The surface we are looking at belongs to a phage envelope protein. It brings together helices, strands and their connecting loops, and it offers a binder a mixture of charged, polar and hydrophobic side chains.

Here is the target: MFTLQQIDELHARLGKAKTLALYVRSLHAIGVEHYESYVADGHSEYFGKDGYTIVSPPVHNPLVIADVSQPESFLQHLRRHELGETGYMDMSRGLAESGIEKWSVDAVGMTMTFYDMAGNAMLVNEIS

And here is our starting binder, a nanobody of 121 residues: QVQLVETGGGLVQPGGSLRLSCAASGFTFSDYTMGWARQVPGKGLEWVSYIYPTGRTFYQDSVKGRFTISRDNAKSTVYLQMNSLKPEDTAVYYCATDDYPYGGFGTDDSWGQGTQVTVSS

Residues are numbered sequentially along each chain, without an antibody numbering scheme. Every structure here is computed, and every verdict on binding is a prediction drawn from those structures, with nothing measured. We compare each mutant with the working design, the best so far. At first that is the starting nanobody, which has no reliable placement on the target.

## Mutant 1: CDR2 and CDR3

Tyr52Leu and Asp99Ser are together predicted to be neutral. We trade an aromatic ring for an aliphatic chain and remove a negative charge, but the binder still finds no definite position, so we have no contacts to interpret. Neither mutation is kept.

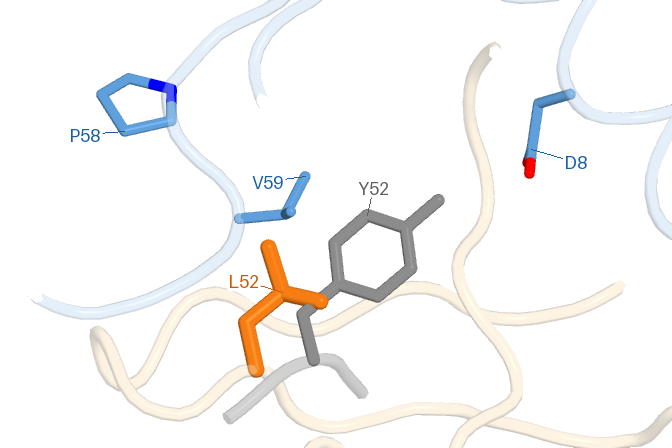
Tyr52Leu is shown with target Asp8, Pro58 and Val59, with the old side chain gray, the new one orange and target residues blue. Each close-up shows one of several predicted models, with close polar atoms joined by dashes; the description keeps to bonds found in a majority of the models.

## Mutant 2: A pair of tyrosines

Tyr50Asn in CDR2 and Tyr100His in CDR3 make essentially no predicted difference. The new histidine lies against target His11 and Tyr88, while binder Asn50 has no consistent partner. Contacts alone evidently do not guarantee a gain, and we stay with the starting sequence.

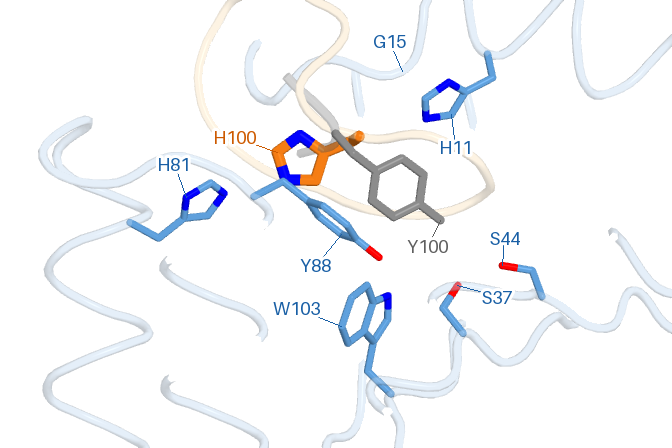
Tyr100His appears with target residues including His11, Tyr88 and Trp103.

## Mutant 3: Position 102

Tyr102Met in CDR3 is predicted to be neutral. A flexible hydrophobic chain leaves the placement as uncertain as the ring does, and we set it aside.

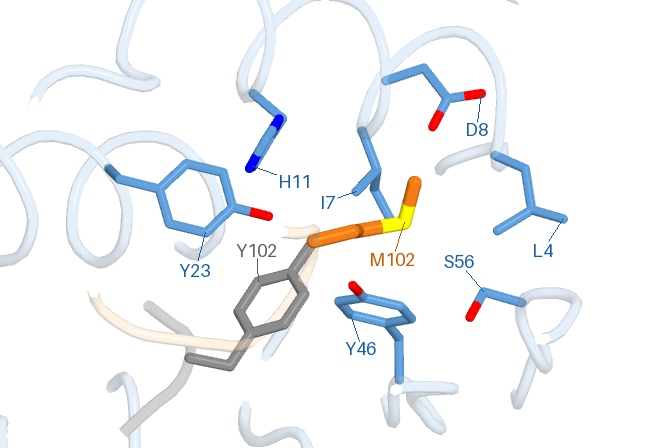
Tyr102Met is shown with target Asp8, His11 and Tyr46, the old binder overlaid on the new pose.

## Mutant 4: Moving a proline

Tyr52Ile, Pro101Gly and Tyr102Pro bring a predicted gain. The binder now takes up a defined position. Its Gly101 backbone hydrogen-bonds to target His11, and its Pro102 nestles against target Gly42, Val59 and Tyr88. Binder Ile52 makes no lasting contact.

Glycine allows unusual backbone angles and proline restricts them, so the pair may shape a turn that suits this surface, although we cannot apportion the credit. All three mutations enter the working design.

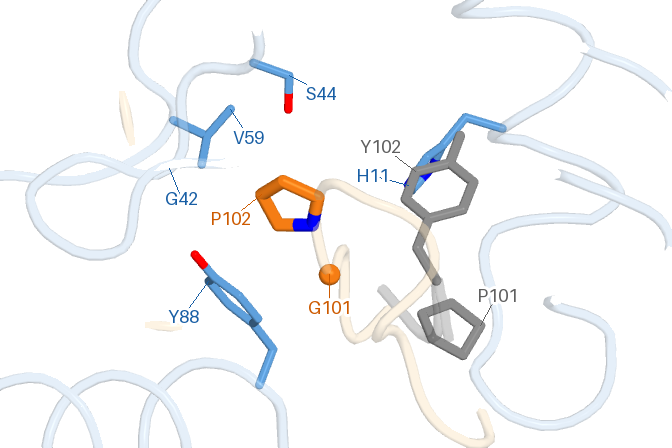
Pro101Gly and Tyr102Pro are shown with target His11, Gly42, Val59 and Tyr88, the old binder overlaid on the new pose.

## Mutant 5: Along CDR3

Tyr100Phe, Gly103Pro and Gly106Val produce a large predicted loss. In the working design, binder Tyr100 rests on target His11 and Val59. The binder's backbone hydrogen-bonds to target Tyr35 at Gly103, and to the backbone of target Gly15 and Ala17 at Gly106. The mutant can no longer be placed reliably. Proline and branched valine may prevent the shape these bonds need, but the missing tyrosine hydroxyl could also matter. We discard all three.

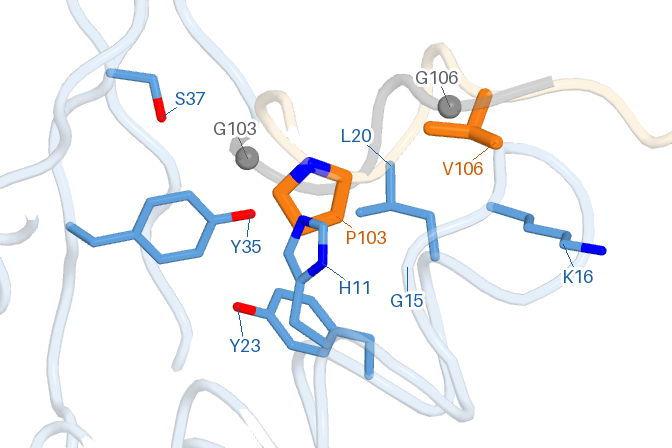
Gly103Pro and Gly106Val appear with target His11, Gly15, Lys16 and Tyr35.

## Mutant 6: Moving a charge

Gly55Asp and Asp98Asn come out neutral in the prediction. Binder position 55 has no regular partner either way, while the salt bridge from binder Asp98 to target Lys16 fades to a glancing contact. Elsewhere, binder Phe58 settles against target Asp8, but binder Asp61 approaches the like-charged target Glu9. Binder Gly104 and Thr107 also lose backbone hydrogen bonds to target His11 and Lys16, respectively. These changes may cancel out, and the working design stands.

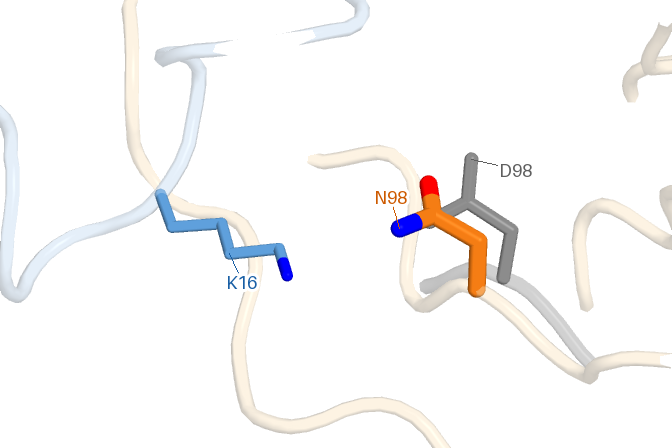
Asp98Asn is shown with target Lys16.

## Mutant 7: Position 103

Gly103Lys is predicted to be strongly deleterious. The glycine's backbone hydrogen-bonds to target Tyr35, whereas the lysine version has no dependable pose. Here we have a single mutation, and the likely explanation is that a long, charged side chain cannot fit where the loop approaches the target strand. Glycine stays.

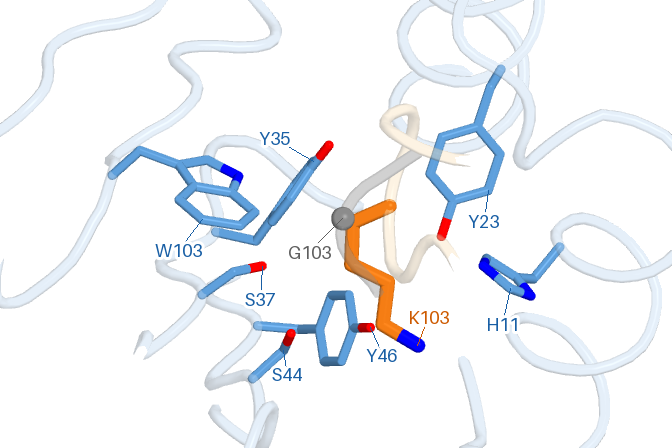
Gly103Lys appears with target Tyr35, Ser37, Ser44 and Trp103.

## Mutant 8: Positions 100, 101 and 108

With Tyr100His, Gly101Leu and Asp108Glu, we see a large predicted loss. Beforehand, binder Tyr100 and Gly101 both engage target His11, and binder Asp108 forms a salt bridge with target Lys18. Afterwards the binder's position is unresolved. Leucine might disrupt the glycine-proline turn, and glutamate keeps the charge but alters its reach. We cannot isolate a cause, and we keep none of them.

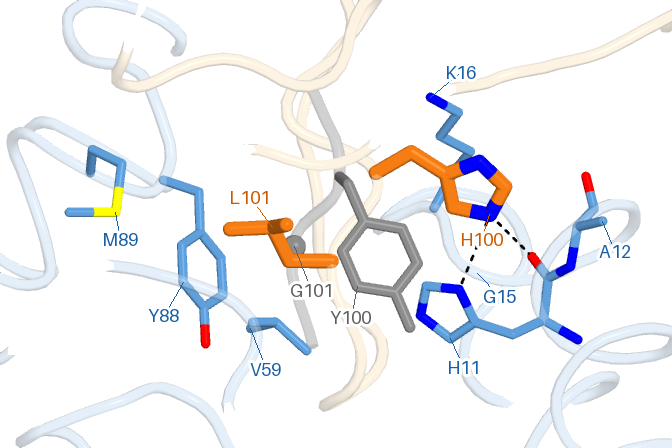
Tyr100His and Gly101Leu are shown with target His11, Val59 and Tyr88.

## Mutant 9: An amide at position 100

Tyr100Asn is predicted to be neutral. The ring's contact with target His11 and Val59 gives way to a hydrogen bond with that histidine. The backbone of binder Gly103 now bonds to it too, and binder Phe105 meets target Leu78. These additions may compensate for the ring, but without a net gain we retain tyrosine.

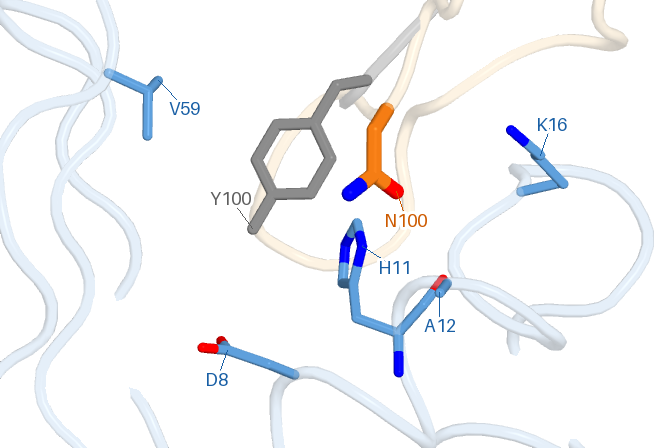
Tyr100Asn appears with target Asp8, His11 and Val59.

## Mutant 10: CDR1 and CDR3

Thr33Leu and Asp98Asn are predicted to be beneficial. Where threonine has no stable partner, leucine reaches target Ala12, whose small methyl group suits a hydrophobic neighbor. Binder Asn98 gives up the salt bridge and only grazes target Ala12 and Lys16.

Other contacts shift as well. Binder Tyr50 meets target Ala12, binder Phe105 meets target Leu78, and the binder's Gly103 backbone bonds to target Trp103. Binder Asp31 loses both a repulsive approach to target Asp90 and a salt bridge with target Arg93, and binder Gly106 releases target Ala17. Since Asp98Asn also occurs in a neutral mutant, leucine is the more plausible contributor, though it is never tested alone. We carry both forward.

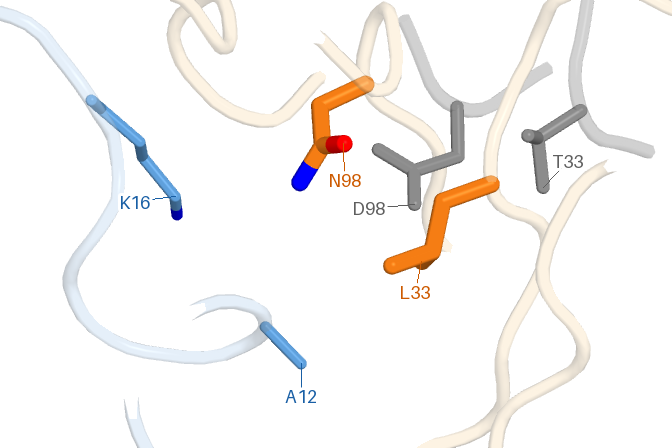
Thr33Leu and Asp98Asn are shown with target Ala12 and Lys16.

## Mutant 11: Positions 50, 103 and 104

For Tyr50Trp, Gly103Tyr and Gly104Ser, the predicted loss is large. In the working design, binder Tyr50 touches target Ala12 and hydrogen-bonds to the backbone of target Asp8. Through its backbone, binder Gly103 bonds to target Tyr35 and Trp103, as binder Gly104 does to target His11. With all three enlarged, no convincing pose remains, and we drop the set. Crowding at binder position 103 would fit the proline and lysine results too, though the other mutations may contribute.

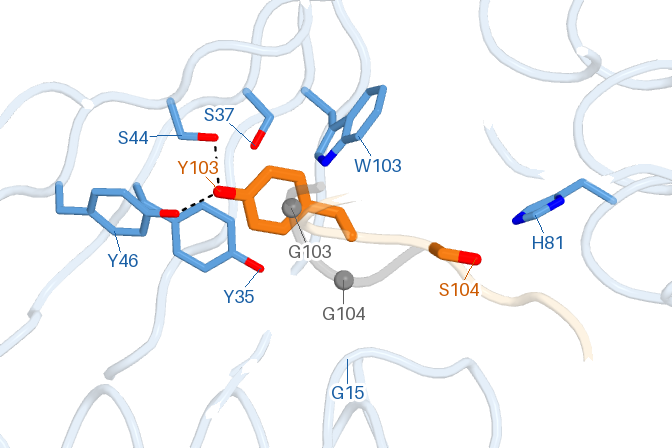
Gly103Tyr and Gly104Ser appear with target Tyr35, His81 and Trp103.

## Mutant 12: Position 56

Arg56Asn in CDR2 gives a predicted gain. Arginine forms a salt bridge with target Asp8 and leans on target Pro57, while asparagine simply hydrogen-bonds to that aspartate. The contacts alone do not explain the improvement. Perhaps a short amide costs less to hold in place than a long, flexible arginine. We adopt it.

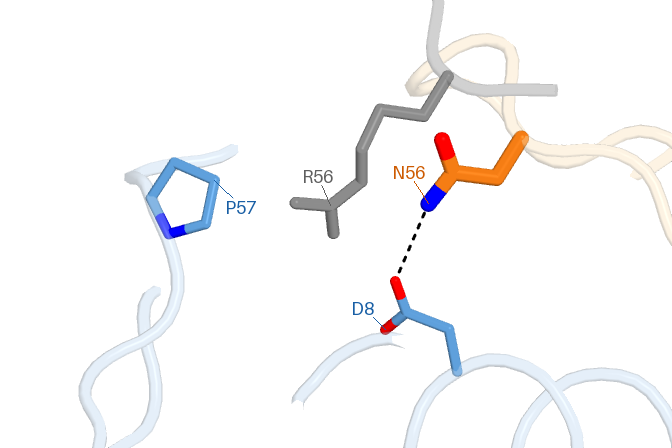
Arg56Asn is shown with target Asp8 and Pro57.

## Mutant 13: Position 106

Gly106Asn in CDR3 is predicted to be beneficial. The backbone hydrogen bond with target Gly15 survives. Asparagine adds a bond to the backbone of target His11 and lies along target Gly15 and Lys16, although binder Gly103 loses its bond to target His11. There seems to be room here for an amide that can pair with exposed backbone, and it joins the working design.

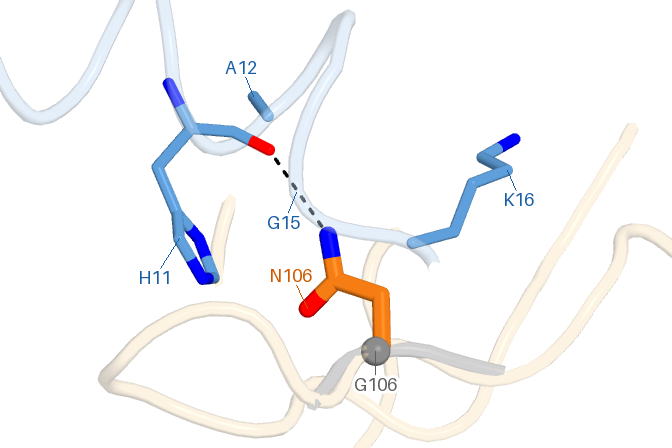
Gly106Asn appears with target His11, Ala12, Gly15 and Lys16.

## Mutant 14: Positions 55 and 100

Gly55Asp and Tyr100Asn lead to a large predicted loss. Binder position 55 still has no consistent contact. Binder Tyr100 by now both touches and hydrogen-bonds to target His11, whereas asparagine merely brushes target Val59 and Tyr88. Binder Pro102 picks up contact with target Gly42, but we reject the pair. Each mutation appears earlier in a neutral mutant, where Asn100 does bond to target His11. Its failure to do so in this setting may explain the difference, though we cannot exclude an effect of the added charge.

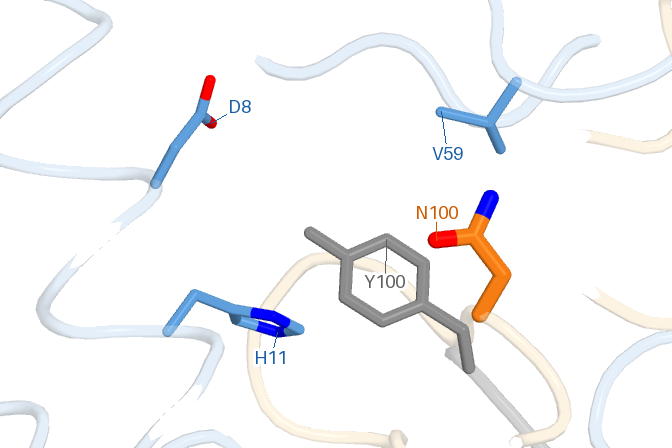
Tyr100Asn is shown with target Asp8, His11 and Val59.

## Mutant 15: Phenylalanine at position 100

Tyr100Phe is predicted to be strongly deleterious. We remove only the hydroxyl, yet the binder loses its defined placement. Phenylalanine keeps the ring but cannot supply tyrosine's hydrogen bond to target His11. Together with the asparagine results, this suggests that a polar group able to reach that histidine is useful. Tyrosine remains.

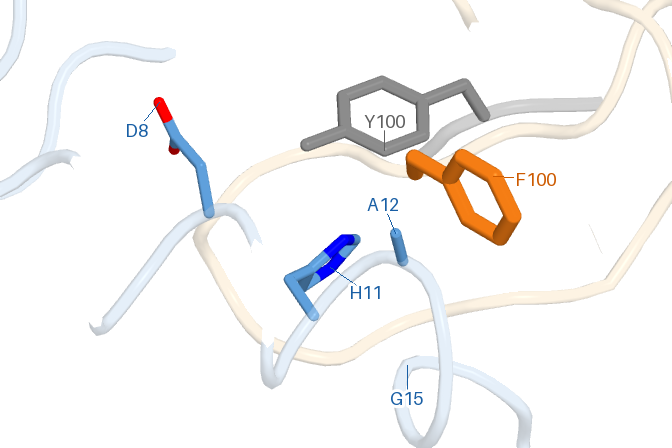
Tyr100Phe appears with target Asp8, His11, Ala12 and Gly15.

## Mutant 16: Positions 33 and 106

Leu33Thr and Asn106Gly, both returns to starting residues, bring a large predicted loss. Threonine no longer covers target Ala12. Glycine makes backbone bonds with target Gly15 and Ala17, but lacks asparagine's bond to target His11 and its fit along target Gly15 and Lys16. A restored salt bridge from binder Asp108 to target Lys18 apparently cannot compensate. The result agrees with the earlier gains, and we keep leucine and asparagine.

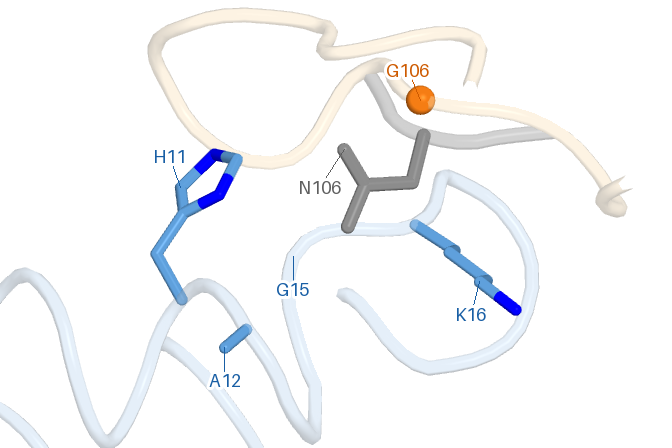
Asn106Gly is shown with target His11, Ala12, Gly15 and Lys16.

## Mutant 17: Positions 50 and 99

From Tyr50Met and Asp99Ser we get a predicted gain. Methionine lies against target Ala12 and Arg13, just as tyrosine does. Serine, like aspartate, touches target Gly87 and hydrogen-bonds to the backbone of target Tyr88. These unchanged partners do not explain the result. Elsewhere, binder Gly103 regains its backbone bond to target His11, and binder Thr107 meets target His81, so the loop may be settling more closely. Both mutations are kept.

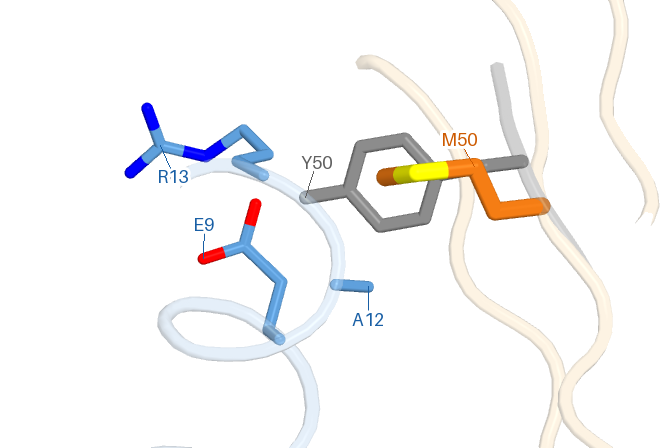
Tyr50Met appears with target Glu9, Ala12 and Arg13.

## What this target wants

Mutant 17 is our best design overall, with a confidently modelled interface and a large predicted gain over the start. It carries Thr33Leu, Tyr50Met, Tyr52Ile, Arg56Asn, Asp98Asn, Asp99Ser, Pro101Gly, Tyr102Pro and Gly106Asn.

Here is its sequence: QVQLVETGGGLVQPGGSLRLSCAASGFTFSDYLMGWARQVPGKGLEWVSMIIPTGNTFYQDSVKGRFTISRDNAKSTVYLQMNSLKPEDTAVYYCATNSYGPGGFNTDDSWGQGTQVTVSS

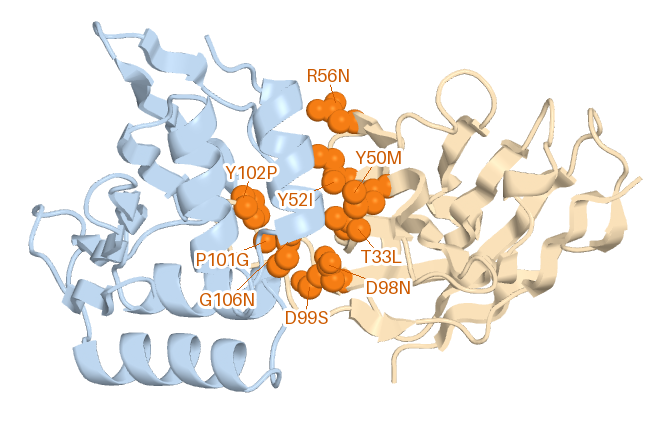
The whole final complex shows the target in pale blue and the binder in pale orange, with side chains that differ from the start as orange spheres.

The predictions favor a CDR3 that brings its backbone close to the target. Binder glycines 101, 103 and 104 hydrogen-bond to target His11, with Gly103 also reaching target Tyr35 and Trp103. Between them, binder Pro102 fits against target Gly42, Val59 and Tyr88. Binder Phe105, which we never vary, sits among target Leu78, His81, Met91, Trp103, Met112 and Phe114, a largely hydrophobic setting for its ring.

Around that core, they favor polar groups: binder Ser99 for the backbone of target Tyr88, and binder Asn106 for the backbone of target His11 and Gly15, while binder Asp109 pairs with target Lys16. Tyrosine is the safest choice at binder position 100, although in the final model it rests on target His11 and Val59 without the hydrogen bond.

Along the target helix from Gln5 to Arg13, the favored design places hydrophobic Leu33, Trp47, Met50, Ile52 and Phe58, plus a short amide, Asn56, for target Asp8.

Extra salt bridges are no sure route to a predicted gain. Above all, the predictions favor leaving binder Gly103 alone, treating its neighboring glycines with caution, and avoiding a side chain at position 100 that cannot offer target His11 a polar partner.